The target was methylated-DNA--protein-cysteine methyltransferase from the Bacteroidota/Chlorobiota group. Proteins of this family repair DNA by moving an alkyl group from a damaged guanine onto one of their own cysteines.

The target sequence, which may be one domain of the protein: MISTSYFNSPVGTLFLGANEEGVVFVEFASESDRAAQQARLRKKLKDEFIEGTNPHLAKLEVQLSSYFAGKLKKFDLPLKLNGTDFQKKVWNSLLDIPFGETRSYGDQAKAIGKPSAVRAVANANGDNLISIVIPCHRVIGSDGSLTGYGGGLPNKQWLLNHEKQNF

The site of interest lay toward the N-terminal end of this sequence, where a short strand, a loop and a helix sit together. It mixed polar and charged side chains with hydrophobic ones.

The starting binder, a helical minibinder of 70 residues: EGLSEEEMVEYFLRIRKLAKEMGFSREEEREFLQRIAEAINKGEMTAEEMERLIRLLEEMAEERRRRRSQ

Folding the sequences together gives this model.
């Protein structure tokens, strides 16, 4: 059972989920079809959603509020990662990228000991279910290009500017 | 200093329970808590003011429960 809520933010409405173990997802809420988004997430996570709260979801909301105010620079939350061992390795490497810094996809591949796996690392970043808290927005092209982001490039740019201004 | 993070989490859980008892919609609860969080983060709400707010909400909820049981 995953407790869910919506969270209004400068980068749009976020869809949040947590279970008894920790935060399961932070997603940009669909602008066109929230019900379809929820159905896809339920199928992917093989779990049911109940709108409400739990201690982990409340802590996430507090920390997101502080992050967007420019006061929180490192999230400290239990996370429940749902993915392959490779995905988890990539996602854990993202947690090491400090607020206000960026890395290239090649830097990520090197950090996990697989320097030739740049495309696989980029794909794993794109599969990140816990946006912002697992900071895949901090990974950019080696030329400085934003390349891609699940929340869209305007939101990626906003998050990077926000962190630079509050660094 | 203001509220610790653990205090904020505890108060948010209490406020959600009280707001539900007082008939807030889930959207109203969310907006209320986010405004409180924003005020705290801007330095516009002290720990003492938050404690007063929580006690007031608790008194109002107890008053409503007492009236309903009469």
């Amino acid at each position: 059972m995953i407790s869910t809520s919506y969270f209004n933010s400068p980068v749009g409405t976020l869809f949040l989920g947590a279970n008894e173990e920790g935060v399961v997802f932070v997603e940009f809420a669909s602008e066109s079809d929230r019900a379809a988004q929820q159905a896809r997430l339920r199928k992917k996570l093989k779990d049911e959603f109940i709108e409400g709260t739990n201690p982990h979801l409340a802590k996430l909301e507090v920390q997101l509020s502080s992050y967007f105010a420019g006061k929180l620079k490192k999230f400290d939350l239990p996370l429940k990662l749902n993915g392959t061992d490779f995905q988890k390795k990539v996602w854990n490497s993202l947690l090491d990228i400090p607020f206000g810094e960026t890395r290239s996809y090649g830097d990520q591949a090197k950090a996990i000991g697989k320097p030739s796996a740049v495309r696989a690392v980029a794909n794993a970043n794109g599969d990140n279910l816990i946006s912002i808290v697992i900071p895949c927005h901090r990974v950019i092209g080696s030329d400085g290009s934003l390349t891609g982001y699940g929340g869209g490039l305007p939101n990626k740019q906003w998050l990077l500017n926000h962190e630079k201004q509050n660094f | 200093e203001g509220l610790s993070e653990e205090e904020m989490v505890e108060y948010f859980l209490r406020i959600r329970k009280l707001a539900k008892e007082m008939g807030f919609s889930r959207e109203e609860e969310r907006e209320f808590l986010q405004r409180i969080a924003e005020a705290i983060n801007k330095g516009e709400m002290t720990a003492e003011e938050m404690e007063r707010l929580i006690r007031l909400l608790e008194e109002m909820a107890e008053e409503r429960r007492r009236r309903r049981s009469q």

Every structure and binding effect described here was predicted by computer, and none was measured at the bench. A script made each candidate by changing the parent, meaning the best design so far. The first parent was the starting binder, which could not be placed on the target with any confidence.

## Candidate 1: E5S/N41Q/K42Y

E5S/N41Q/K42Y was predicted to be damaging. It replaced an acid on the binder's first helix with a small serine, while on the second helix it lengthened an amide and traded a lysine for an aromatic ring. Neither parent nor candidate had a reliable position on the target, so no contact could explain the result. The starting binder remained the parent.

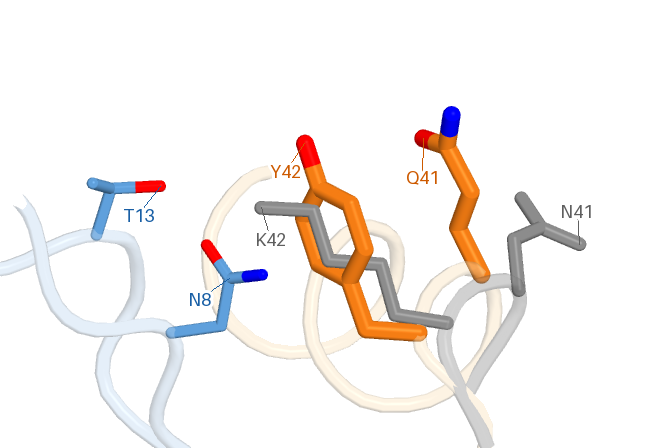
Binder changes N41Q and K42Y near target N8 and T13, with the parent laid onto the candidate's pose, old side chains in gray, new ones in orange and target residues in blue. Each close-up shows one of several predicted models, with close polar atoms joined by dashes; a bond that most other predictions lack is treated as absent in the text.

## Candidate 2: R26T/R30Q/N41S

With R26T/R30Q/N41S, the modelled interaction got weaker. All three changes sat on the binder's second helix, where two arginines became neutral polar residues and an asparagine shrank to serine. The binder lost positive charge, but its placement stayed uncertain, and the changes were dropped.

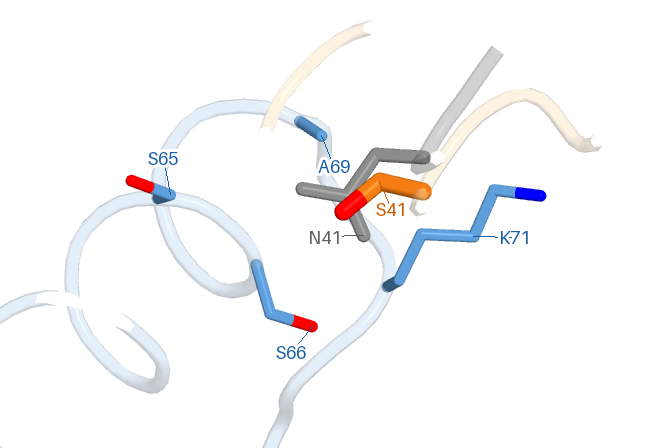
Binder change N41S, with target S65, S66, A69 and K71.

## Candidate 3: L13F/R16Q/R30H

L13F/R16Q/R30H was inferior to the parent by the score. The binder's first helix gained an aromatic ring and lost a positive charge, and a compact histidine replaced an arginine on the second. With no trustworthy model of the complex, the loss could not be traced to any one of them, and none was kept.

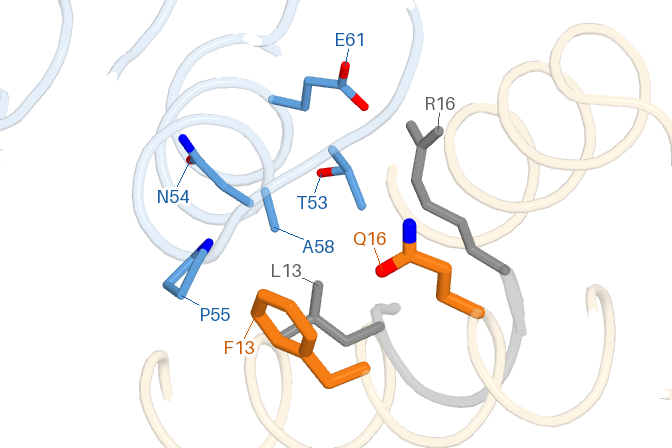
Binder changes L13F and R16Q beside target T53, N54, P55, A58 and E61.

## Candidate 4: R26Q/Q34F/N41S

The combination R26Q/Q34F/N41S weakened the modelled interaction. Along the binder's second helix, it removed a charge, shortened a polar side chain and swapped a glutamine for a ring unable to make ordinary hydrogen bonds. No dependable binding mode emerged, and the parent stayed as it was.

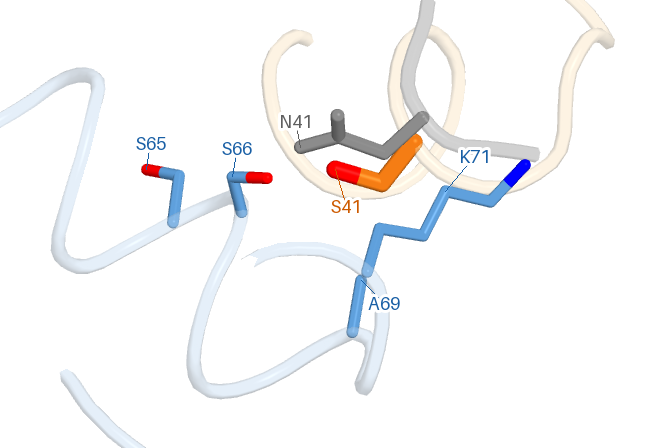
The binder's N41S change, drawn with S65, S66, A69 and K71 of the target.

## Candidate 5: E5R/R26A/A37E

E5R/R26A/A37E came out as damaging in the prediction. It redistributed the binder's charge, reversing one on the first helix while the second lost an arginine and gained a glutamate. The docking was too uncertain to say what those groups faced, and the set was discarded.

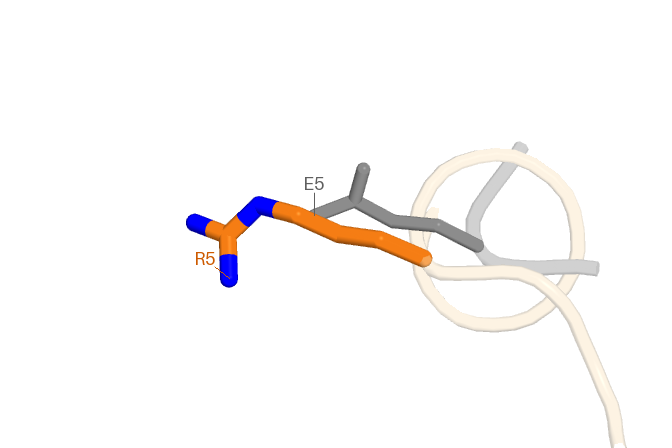
Binder change E5R, with the parent laid onto the candidate's pose and no target residue close enough to draw.

## Candidate 6: E6D/R26K/N41E

By the score, E6D/R26K/N41E was inferior. E6D on the binder's first helix and R26K on its second kept their charges with a shorter reach, while N41E added an acid further along the second. There were again no credible contacts to compare, so the decline went unexplained and the parent was retained.

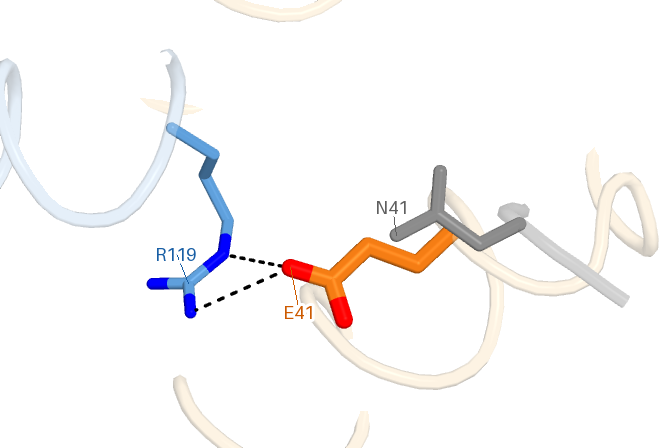
Binder change N41E near target R119, with the parent overlaid on the candidate's pose.

## Candidate 7: R16K/R30Q/K42E

R16K/R30Q/K42E was predicted to be damaging. The swap on the binder's first helix was conservative, but the two on the second made the protein appreciably more negative. That shift in net charge came without a well-defined complex, and the changes were not carried forward.

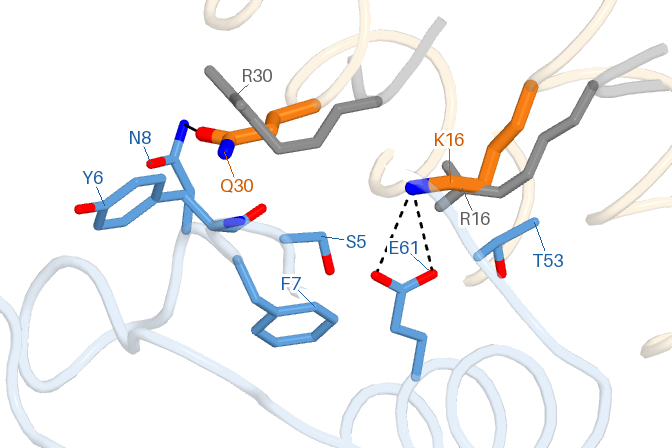
Binder changes R16K and R30Q, with target S5, Y6, F7, N8, T53 and E61.

## Candidate 8: V9L/L13Y/R26L

After V9L/L13Y/R26L, the modelled interaction was weaker. Two side chains a turn apart on the binder's first helix grew larger, and an arginine on the second became hydrophobic. Extra nonpolar surface generally helps only when it meets a matching patch, and no convincing fit appeared here. The parent was kept.

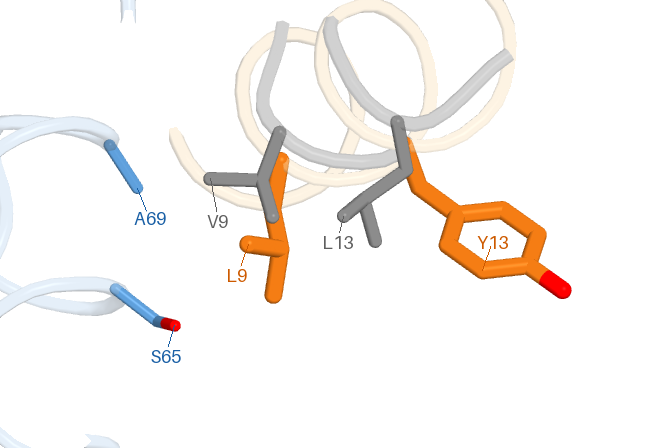
Binder changes V9L and L13Y near target S65 and A69, with the parent superimposed on the candidate's pose.

## Candidate 9: N41Q

N41Q on its own was inferior by the score and was dropped. Glutamine kept the amide at this position on the binder's second helix but held it one carbon further out. This time the loss belonged to a single change, although the uncertain placement left its structural cause unknown.

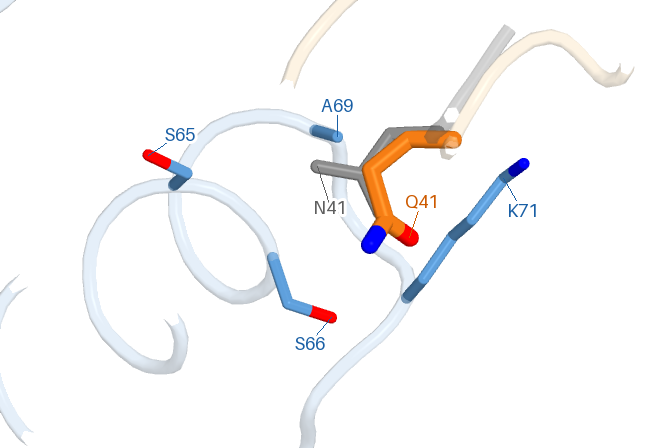
Binder change N41Q alongside target S65, S66, A69 and K71.

## Candidate 10: R30F

The single change R30F weakened the modelled interaction. A flexible, positive side chain on the binder's second helix gave way to a bulky hydrophobic ring, and the binder still had no settled position. Simply removing the arginine was evidently not enough to help, and the parent stood.

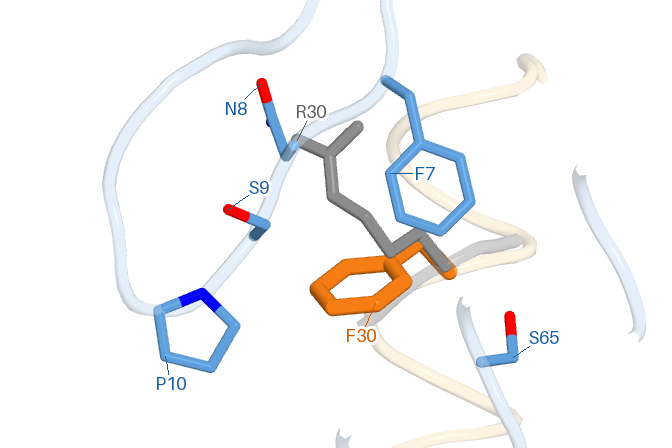
Binder change R30F with target F7, N8, S9, P10 and S65, the parent laid onto the candidate's pose.

## Candidate 11: R30K

R30K was predicted to be damaging. Lysine preserved the positive charge and much of the length at the same binder position, with an amine in place of arginine's flat guanidinium group. The complex was too poorly defined to show why that mattered, and the change was discarded.

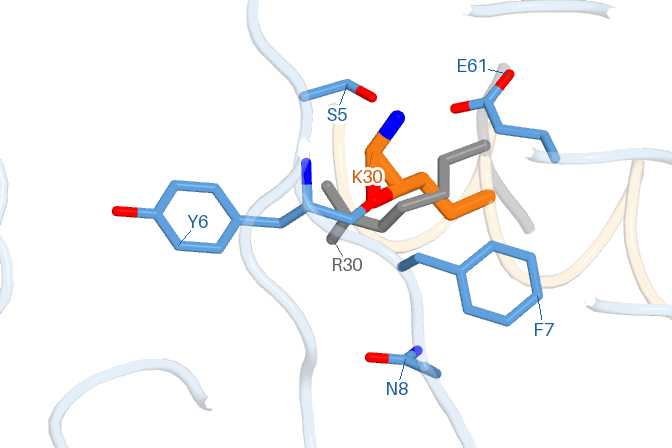
Binder change R30K beside target S5, Y6, F7, N8 and E61.

## Candidate 12: V9E

V9E gave a candidate that was inferior by the score. It put a longer, charged side chain in place of a small hydrophobic one on the binder's first helix. Glutamate is much costlier to bury than valine, but no reliable contacts showed whether burial was the issue. The valine stayed.

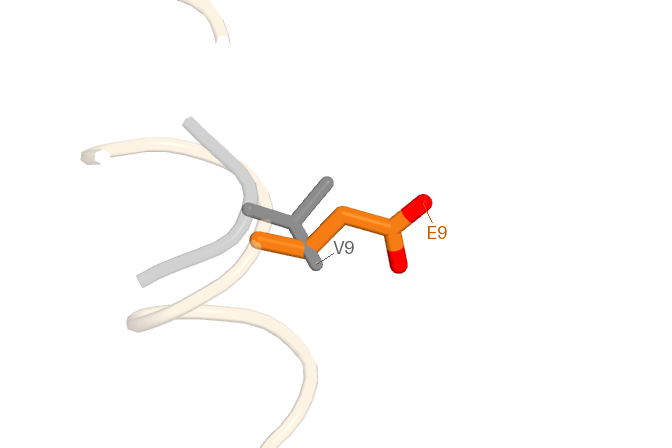
Binder change V9E, with the parent overlaid on the candidate's pose and no target residue near enough to show.

## Candidate 13: E5M/R16E/N41D

With E5M/R16E/N41D, the modelled interaction became weaker. On the binder's first helix, an acid became hydrophobic and an arginine became acidic, while on the second an amide became a carboxylate. Their partners on the target could not be established, and the starting binder continued as the parent.

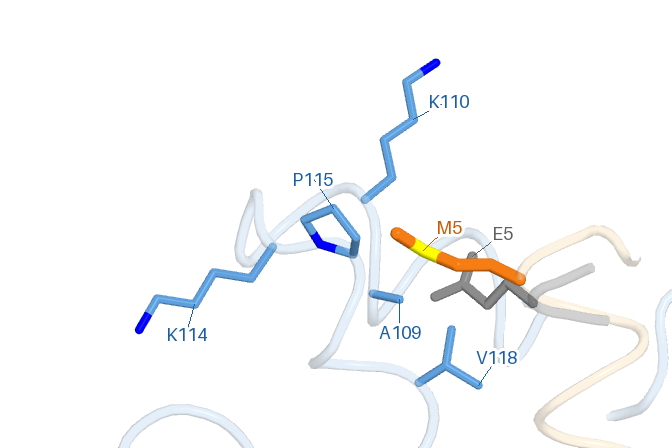
Binder change E5M near target A109, K110, K114, P115 and V118, with the parent superimposed on the candidate's pose.

## Candidate 14: R30D

R30D was predicted to be strongly advantageous, and this candidate became the new parent. Where the arginine version had no reliable placement, the binder now took up a defined position. D30, on its second helix, formed a hydrogen bond to the backbone of Y6 in the target's strand.

A plausible reading is that aspartate's short side chain held a hydrogen-bond acceptor at a suitable distance from that backbone. Arginine, lysine and phenylalanine side chains cannot accept such a bond. Glutamine and histidine can, but they are larger, lack the negative charge and were tried only alongside other changes. Simple charge attraction was a less convincing explanation, because D30 lay close to the target's E61, another acid. The gain came despite that possible repulsion.

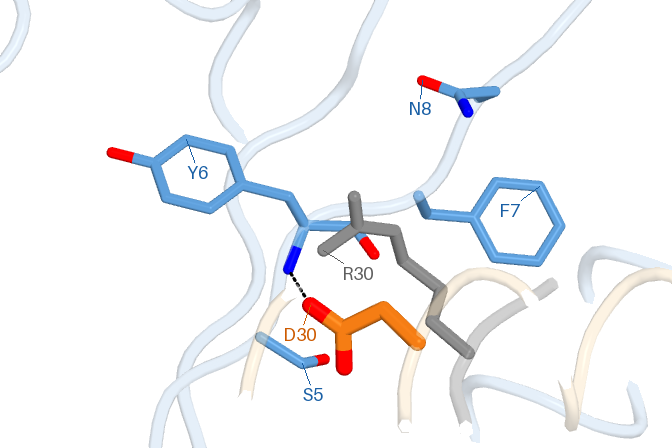
Binder change R30D, with target S5, Y6, F7 and N8.

## Candidate 15: Q34M

Q34M made the modelled interaction much weaker. In the parent, Q34 sat one turn beyond D30 on the binder's second helix, resting against target F7 and N8 and hydrogen bonding to the backbone of N8. Methionine still touched F7 but lost both the packing and the bond with N8.

The two side chains are similar in size, so the missing amide was the likely cause. This stretch of the target's strand seemed to need a polar partner as well as a close fit. The parent kept its glutamine.

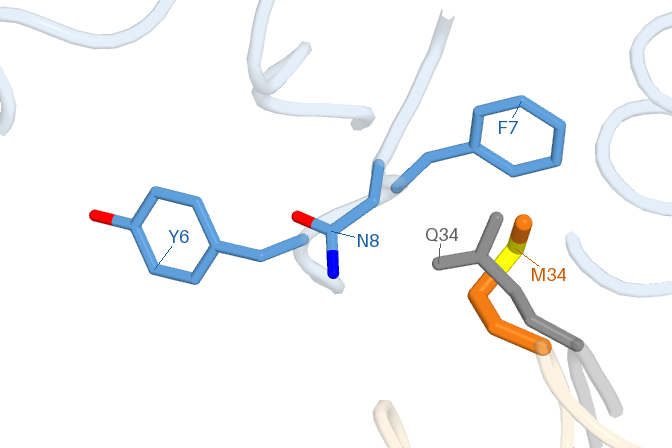
Binder change Q34M next to target Y6, F7 and N8.

## Candidate 16: L13M

L13M was predicted to be tolerated, leaving the candidate about level with the parent. L13, on the binder's first helix, lay against target T53, N54, P55 and A58, where the loop runs into the helix. Methionine covered the same residues, which suggested that either aliphatic side chain could serve this patch. Elsewhere, binder V9 lost its contact with target V62. With no net gain, the change was not adopted.

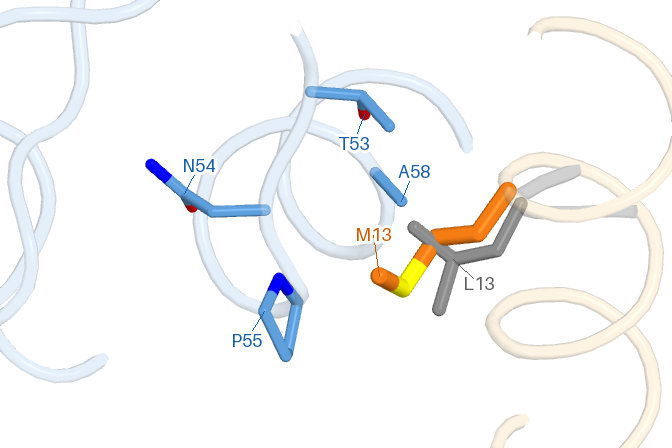
Binder change L13M, with target T53, N54, P55 and A58.

## Candidate 17: L13M/A37L/I40V

L13M/A37L/I40V was neither clearly superior nor inferior by the score. Binder M13 again met the same residues as leucine had. On the second helix, A37 had only grazed target S65, whereas the larger L37 settled against E61, V62 and S65 of the target's helix. Binder position 40 just brushed target K71, whether it held isoleucine or valine.

Binder N41 also gained a hydrogen bond to target S65, while binder V9 lost touch with target V62. The added contacts brought no overall predicted benefit, perhaps because gains and losses offset each other. The parent still carried only R30D.

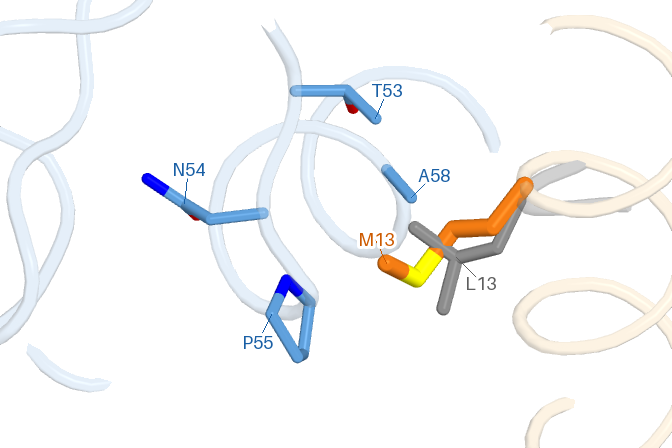
The binder's L13M change in this combination, beside target T53, N54, P55 and A58.

## Candidate 18: Q34K

Q34K was predicted to be severely damaging. The parent's Q34 had packed against target F7 and N8 and bonded to the N8 backbone, but with lysine there, the binder as a whole could no longer be placed reliably.

Lysine can donate hydrogen bonds, but it cannot accept them, and its charge is costly to remove from water. Together with Q34M, the result suggested that the neutral amide mattered, and that a long side chain alone would not do. The parent was unchanged.

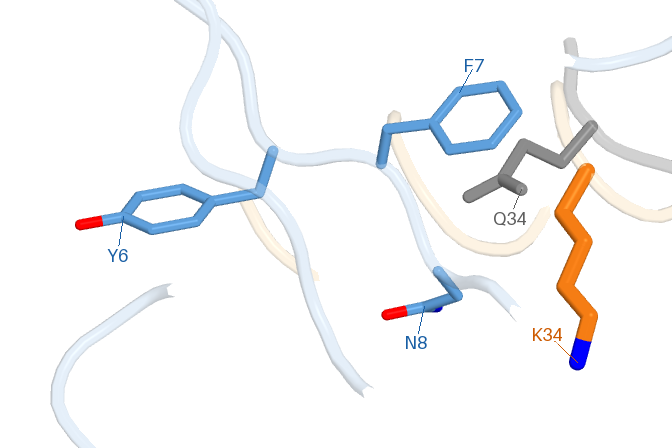
Binder change Q34K, shown with target Y6, F7 and N8.

## Candidate 19: F12V/L13M/A37L

With F12V/L13M/A37L, the modelled interaction got stronger, and all three changes were carried forward. On the binder's first helix, F12 had lain against target E61 and V62, while the smaller V12 touched A58 instead. From the second helix, L37 reached target E61, V62 and S65, where alanine had made only glancing contact with S65. Binder M13 kept the patch formed by target T53, N54, P55 and A58. As before, binder N41 gained a hydrogen bond to target S65, and binder V9 parted from target V62.

One interpretation is that shrinking position 12 made room for L37 to take over the surface the ring had covered. That would fit candidate 17, where L37 and F12 were present together and brought no gain. However, F12V was never tried alone and candidate 17 also carried I40V, so the credit belonged to the combination.

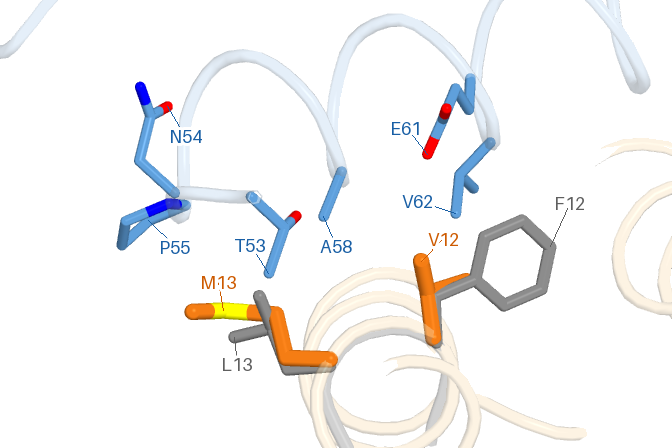
Binder changes L13M and F12V, with target T53, N54, P55, A58, E61 and V62.

## The resulting design

Candidate 19 was the best design overall. It differed from the starting binder by F12V/L13M/R30D/A37L, was far superior to it by the score and had a confidently predicted interface.

The final sequence: EGLSEEEMVEYVMRIRKLAKEMGFSREEEDEFLQRILEAINKGEMTAEEMERLIRLLEEMAEERRRRRSQ

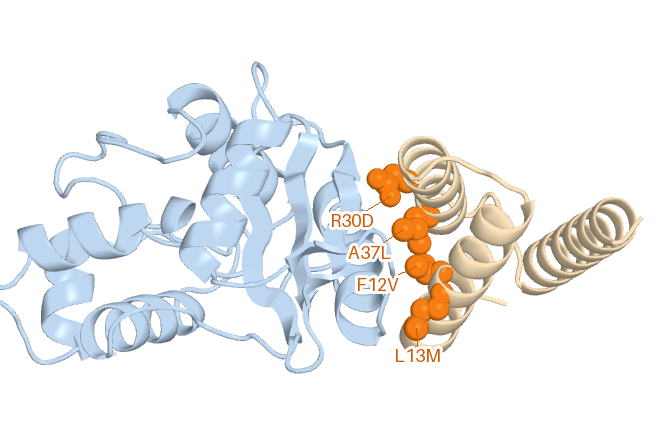
The whole final complex, with the target in pale blue, the binder in pale orange and the side chains that differ from the start as orange spheres.

## What this target wants from a binder

Along the target's strand, the predictions favored polar side chains able to hydrogen bond to backbone. The clearest evidence was for an aspartate at binder position 30, bonded to target Y6, and a glutamine at 34, bonded to target N8. In the final model, binder R26 extended this pattern to the backbones of target T4, E51 and G52, though it was never changed alone.

Against the target's helix and the loop before it, the predictions favored aliphatic side chains that fitted together: a small valine at binder position 12 with leucine at 37, and methionine at 13, where leucine had done about as well in the earlier parent. Binder M8 added packing against target V62, and binder V9 against target A58 and K59.

Polar contacts bordered that patch, although their individual worth was less certain. Binder E5 formed a salt bridge with target K59 and a hydrogen bond with Q63, and binder R16 paired with target E61. Binder N41 bonded to target S65, touched A69 and reached K71 through a backbone hydrogen bond.

The predictions argued against arginine, lysine or phenylalanine at binder position 30, and strongly against methionine or lysine at 34. Glutamate at 9 and glutamine at 41 were also disfavored, though only tested in a binder with no settled position. Overall, they favored well-matched hydrogen bonds to the strand and compact hydrophobic packing on the helix, with neighboring side chains sized to suit one another.